# Designing a nanobody against a Bacteroidota Fic family protein

The target was a Fic family protein from Bacteroidota, or possibly one domain of it. Its binding site combined a helical surface with a C-terminal loop, both rich in nonpolar side chains.

Target sequence: MITLIQAEKIHNILIDSFGGTKGIRDQGGLMSALSRPFQTFEGSDLYITVIEKAAALIESLINKHPFIDGNKRTGYVLMRLLLLDNGRALFQVSNQPL

Starting nanobody (VHH), 121 residues: QVQLVETGGGSVQAGDSLTLSCAASERSVASIAVGWYRQVPGKEREPVAALNLIDGRTNYADSVEGRFTISRDNAKNTMYLRMSSLKPEDTAVYYCAAAGFDRGLILGVYWGQGTQVTVSS

Residues are numbered sequentially along each chain, not by an antibody scheme. All structures were predicted, and each outcome came from comparing computed interfaces, not from measurement.

At the start, the binder's CDR1 lay against target L14, S17 and F18, and its CDR2 against Q6, I10 and V93. CDR3 met target R73, Y76, V77 and R80 on the helical surface and L90 and L98 in the loop. Each candidate was made from the best design so far, the incumbent, and compared with it.

## The CDR loops and the helical surface

The first mutation, A30V, enlarged a CDR1 alanine that rested against target L14 and F18. Once it was made, the predicted interaction was severely undermined. The binder could not be placed reliably, which suggests that there was little room for a branched side chain.

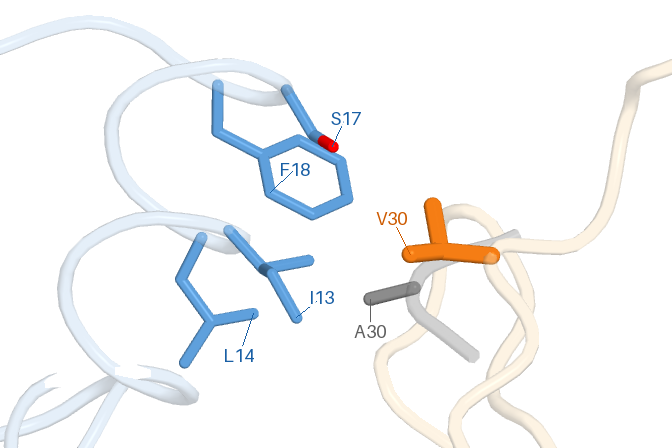
A30V beside target I13, L14, S17 and F18, with the old side chain in gray, the new one in orange and target residues in blue. In every panel, a dashed line is a polar contact in that particular model; the discussion ignores those that don't recur across predictions.

F101Y added a hydroxyl to the CDR3 ring that lay on target V77 and R80. After this mutation, the predicted affinity was lower. No dependable binding mode emerged; the hydroxyl may have been costly to bury.

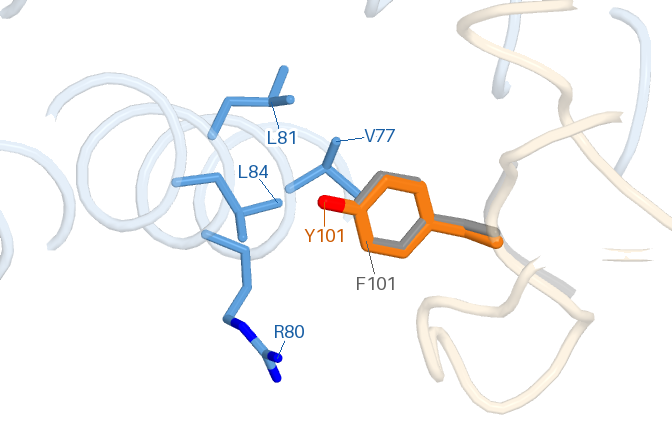
F101Y with target V77, R80, L81 and L84.

I54D replaced a CDR2 isoleucine in contact with target Q6 and I10. In this variant, the binder's modelled hold was far weaker. Its position became uncertain, plausibly because a carboxylate would have to shed water beside the target's nonpolar I10.

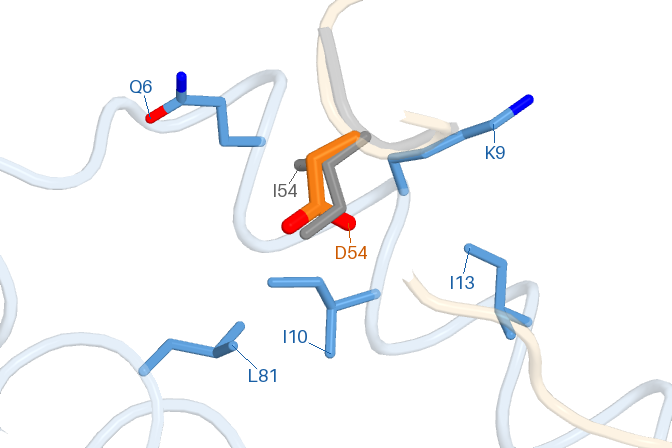
I54D, laid onto the earlier design's pose, near target Q6, K9, I10 and I13.

G35E, at a CDR1 glycine with no consistent target contact, tended to worsen predicted binding. The complex was poorly defined, so contacts offered no explanation, although a glutamate could have crowded its neighbours.

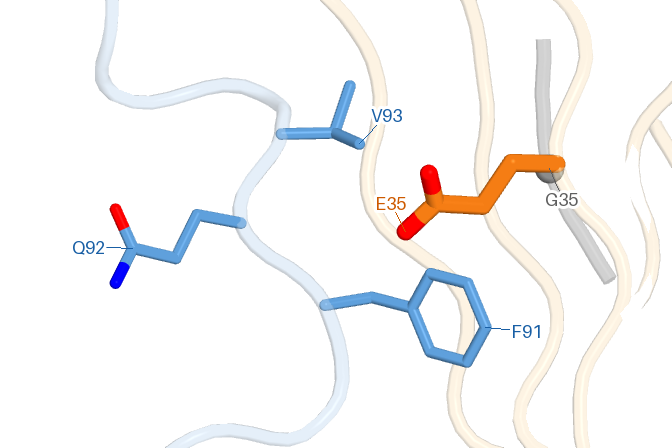
G35E with target F91, Q92 and V93.

F101I exchanged the ring on target V77 and R80 for a branched aliphatic chain. Relative to the incumbent, it made the nanobody a far poorer predicted binder. No reliable placement was found, perhaps because isoleucine could not cover the surface that the flat ring had.

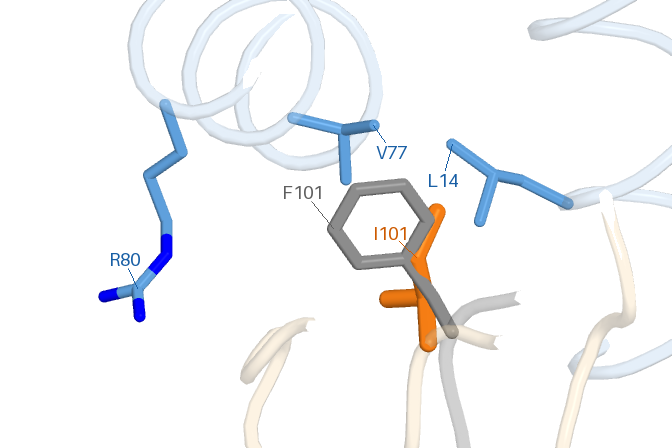
F101I with target L14, V77 and R80.

L105Y and V109W together enlarged two CDR3 residues, the first touching target R73 and Y76 and the second L98. The computed interaction roughly kept the strength of the incumbent, which stayed in place. Y105 added target F18 and V77, and W109 moved to target L90 and Q96, but the backbone hydrogen bond from binder V29 to target S17 disappeared. Gains and losses may have cancelled.

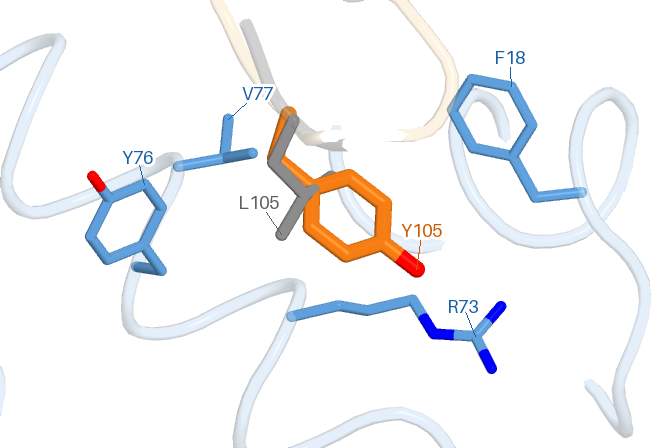
L105Y with target F18, R73, Y76 and V77.

S31D altered a CDR1 serine that grazed target I13. With this mutation made, the modelled interaction was greatly weakened. The binder had no well-defined pose, possibly because a negative charge was poorly tolerated at the edge of a nonpolar patch.

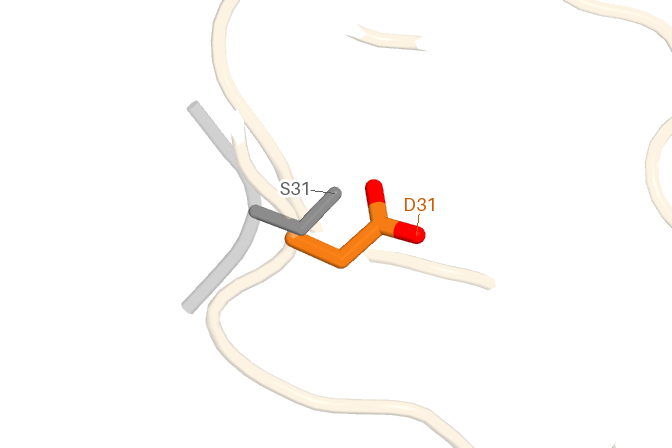
S31D, with no target residue near enough to be drawn.

The next candidate combined S31I, at the same serine beside target I13, with D55N, at a CDR2 aspartate lacking a stable contact. After these mutations, the predicted affinity was higher, and both were carried forward. I31 still only grazed target I13, N55 brushed target Q6, and binder A50 gained contact with target L98. Either a more nonpolar residue at 31 or the loss of charge at 55 could have helped.

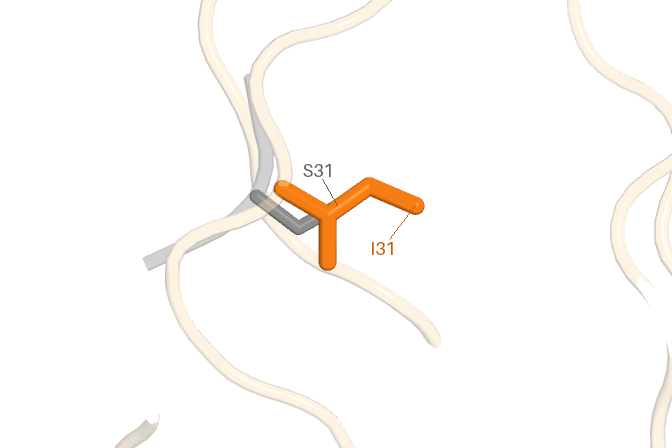
S31I, with no target residue within drawing range.

## The rim of the site and the C-terminal loop

I54Q changed the isoleucine on target Q6 and I10, and the accompanying L107Y changed a CDR3 leucine that by then only skimmed target R80 and L84. The variant's predicted hold was essentially unchanged, and it was not kept. Q54 retained both partners, suggesting that aspartate's charge or shortness, more than polarity, had been the earlier difficulty. Y107 lay against target L90 and hydrogen-bonded to its backbone, while binder Y37 and A97 met target F91. Perhaps offsetting this, binder V29 lost its bond to target S17, and binder A50 left target L98.

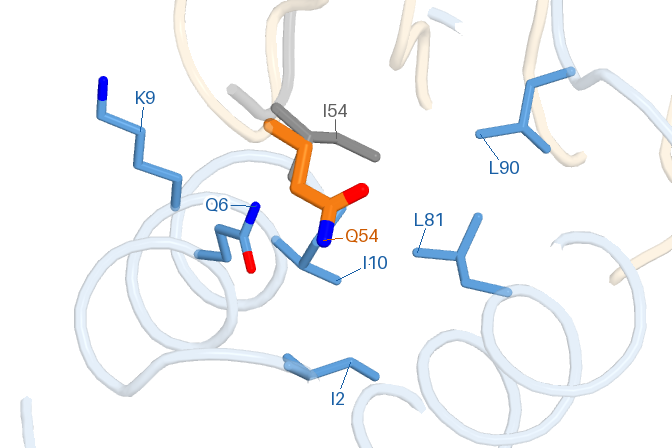
I54Q with target Q6, K9, I10, L81 and L90.

N52T, at a CDR2 asparagine with no persistent target contact, tended to worsen computed binding. T52 likewise found no partner, although binder I54 reached target L81 and binder A99 reached target L90. These added contacts did not explain the decline.

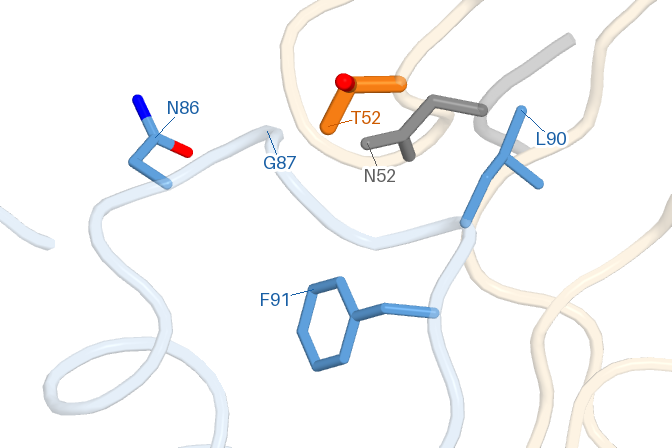
N52T with target N86, G87, L90 and F91.

A97T altered an alanine at the base of CDR3 that had no regular contact with the target. It left the nanobody a predicted binder about equivalent to the incumbent, and was not adopted. T97 leaned on target F91, apparently to little benefit.

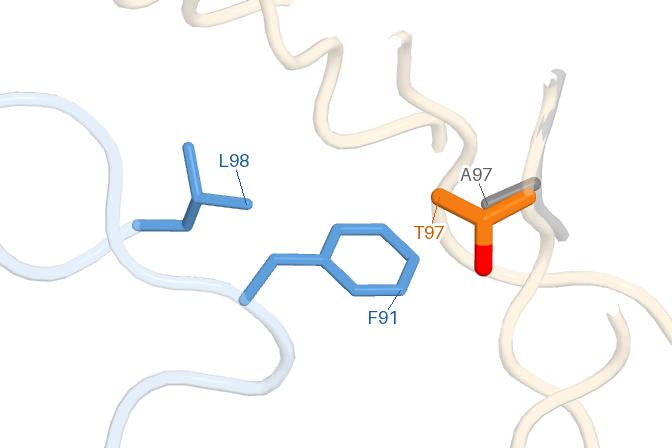
A97T with target F91 and L98.

L53D replaced a CDR2 leucine in glancing contact with target K9. The modelled interaction lost strength against the incumbent. D53 merely brushed target K9 and I13, forming no salt bridge, and binder A50 parted from target L98. The charge may have paid for partial burial without a compensating bond.

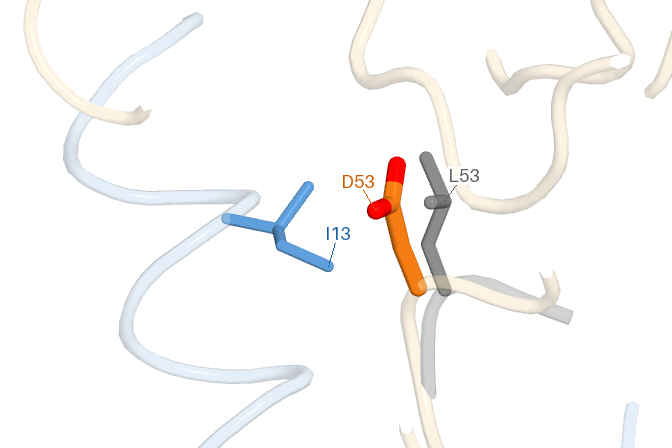
L53D beside target I13.

A33R lengthened a CDR1 alanine that had no lasting target contact. Once it was made, the predicted interaction was strengthened, and this candidate became the incumbent. R33 lay against target L90 and L98, and binder F101 gained target L81. Arginine's long chain probably bridged a gap to the loop leucines while leaving its charged tip solvated.

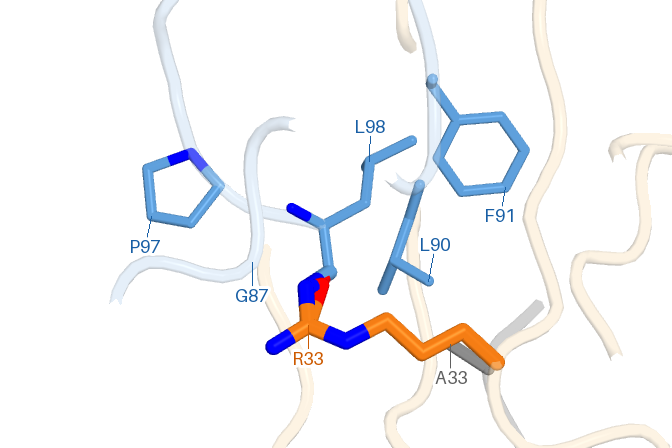
A33R with target G87, L90, F91, P97 and L98.

## CDR3 and the neighbouring loops

R103Y replaced a CDR3 arginine that rested on target F18, close to the like charge of target R73. After the exchange, the expected affinity was lower. Y103 kept the F18 contact and removed the apparent repulsion, so the contacts did not account for the loss.

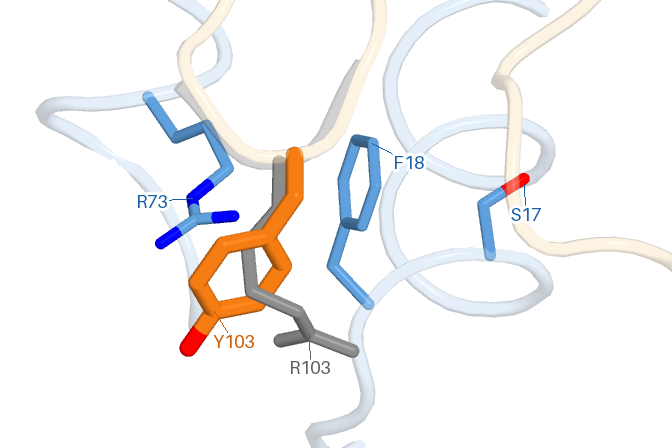
R103Y with target S17, F18 and R73.

R33M substituted methionine for the arginine on target L90 and L98. In this variant, the binder's computed hold was far weaker. M33 met target F91 instead of the leucines, and binder F101 lost target L81. A long nonpolar chain seemed insufficient, implying a role for arginine's extra reach or its charged group.

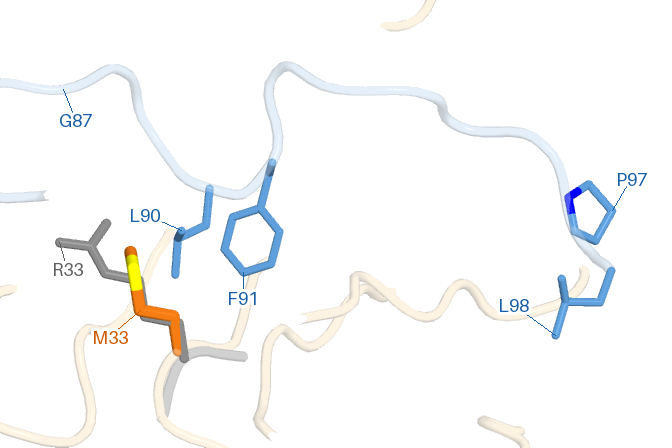
R33M with target G87, L90, F91, P97 and L98.

F101H, at the ring now covering target V77, R80 and L81, worsened predicted binding sharply. The binder could not be positioned with confidence. Histidine is flat but smaller and more polar, and probably matched this patch poorly.

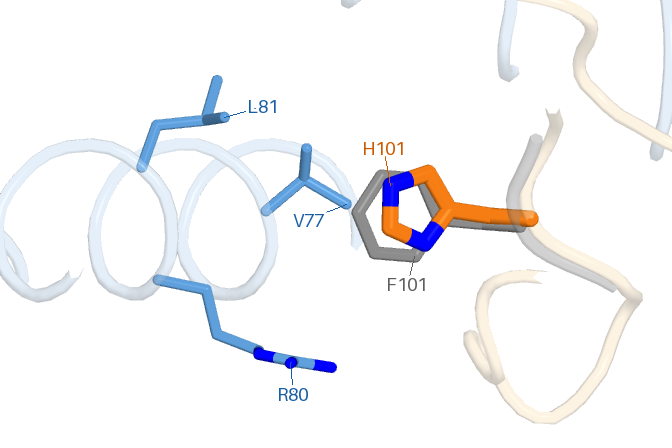
F101H with target V77, R80 and L81.

N59W, at a CDR2 asparagine that no longer contacted the target consistently, was paired with F101Y, at the ring on target V77, R80 and L81. Relative to the incumbent, the pair made a poorer predicted binder. W59 lay against target N95 and hydrogen-bonded to its backbone, but Y101 kept only target V77. Given its earlier result alone, the tyrosine was the likelier cause.

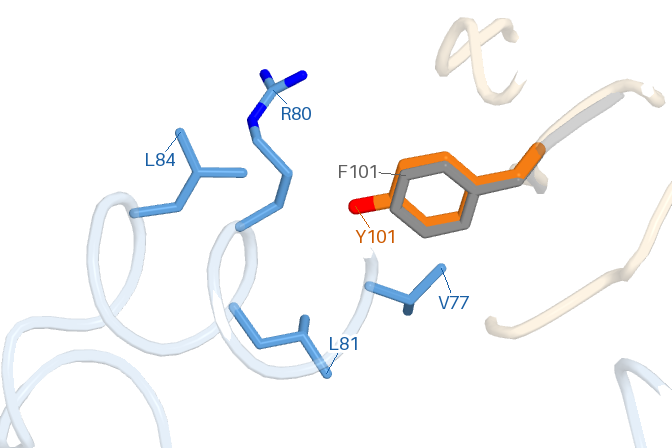
F101Y in the double mutant, with target V77, R80, L81 and L84.

I106R and V109T changed two nonpolar CDR3 residues, neither in stable contact with the target at that stage. The predicted interaction gained strength over the incumbent, and both mutations were retained. Neither new residue made a stable contact, leaving the gain unexplained. More polar side chains might have favored the loop's bound shape, but their effects were not separated.

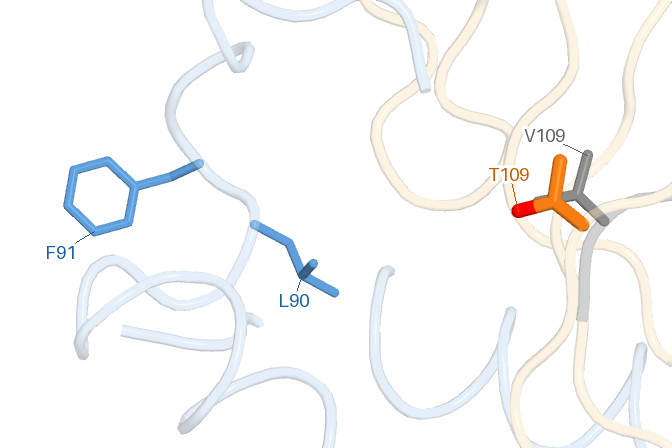
V109T with target L90 and F91.

R27Q altered a CDR1 arginine that grazed target S17, together with N55Y at the asparagine lightly touching target Q6 and F91. Once these were made, the modelled interaction was undermined. Q27 still grazed target S17 and Y55 settled against target Q6, but the binder shifted on the target, which may have cost more than the closer contact returned.

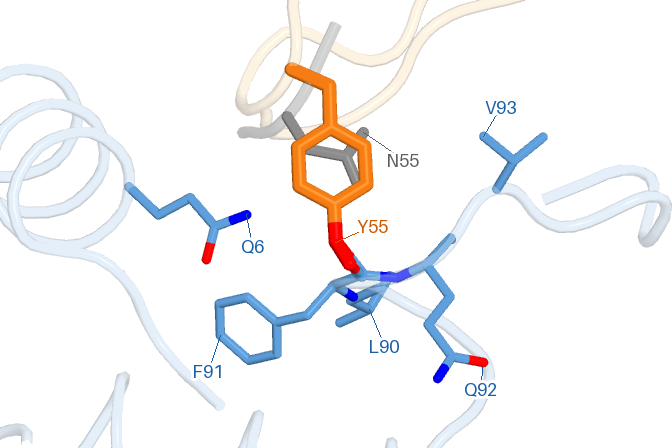
N55Y with target Q6, L90, F91, Q92 and V93.

## The interface as a whole

The best design carried S31I, A33R, D55N, I106R and V109T. It was predicted to bind far better than the starting nanobody, with a confidently modelled interface.

Final sequence: QVQLVETGGGSVQAGDSLTLSCAASERSVAIIRVGWYRQVPGKEREPVAALNLINGRTNYADSVEGRFTISRDNAKNTMYLRMSSLKPEDTAVYYCAAAGFDRGLRLGTYWGQGTQVTVSS

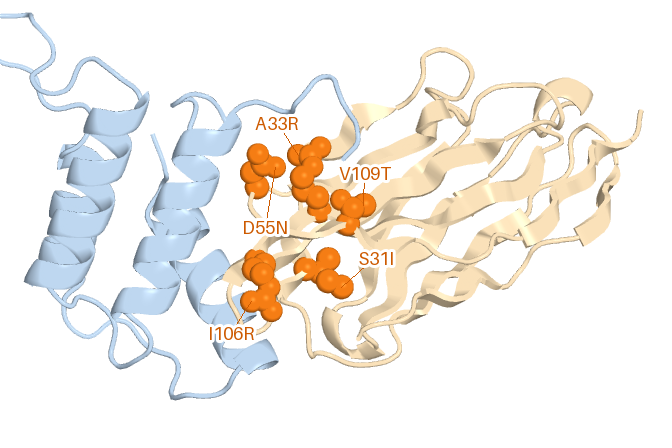
The final complex, with the target in pale blue, the binder in pale orange and side chains that differ from the start as orange spheres.

On the helical surface, the predictions favored phenylalanine at binder position 101, covering target V77, R80 and L81, and a small alanine at 30 with arginine at 103, both against target F18. Binder L105 lay on target R73 and Y76, binder I54 on target Q6, I10 and L90, and the backbone of binder V29 bonded to target S17. Tyrosine at 105 and glutamine at 54 appeared tolerable, although each was tried only in a pair.

At the target's loop, the predictions favored arginine at binder position 33, which joined framework Y37 on target L98. Binder P47 met target P97, while binder R57 touched target V93 and hydrogen-bonded to the backbone of target F91. At the margins, the favored binder pairs were I31 with N55, and R106 with T109.

The predictions argued against acidic residues at binder positions 31, 35, 53 and 54, valine at 30, methionine at 33, threonine at 52, tyrosine at 103, Q27 paired with Y55, and every replacement tried for F101. Additional contacts alone did not reliably improve predicted binding.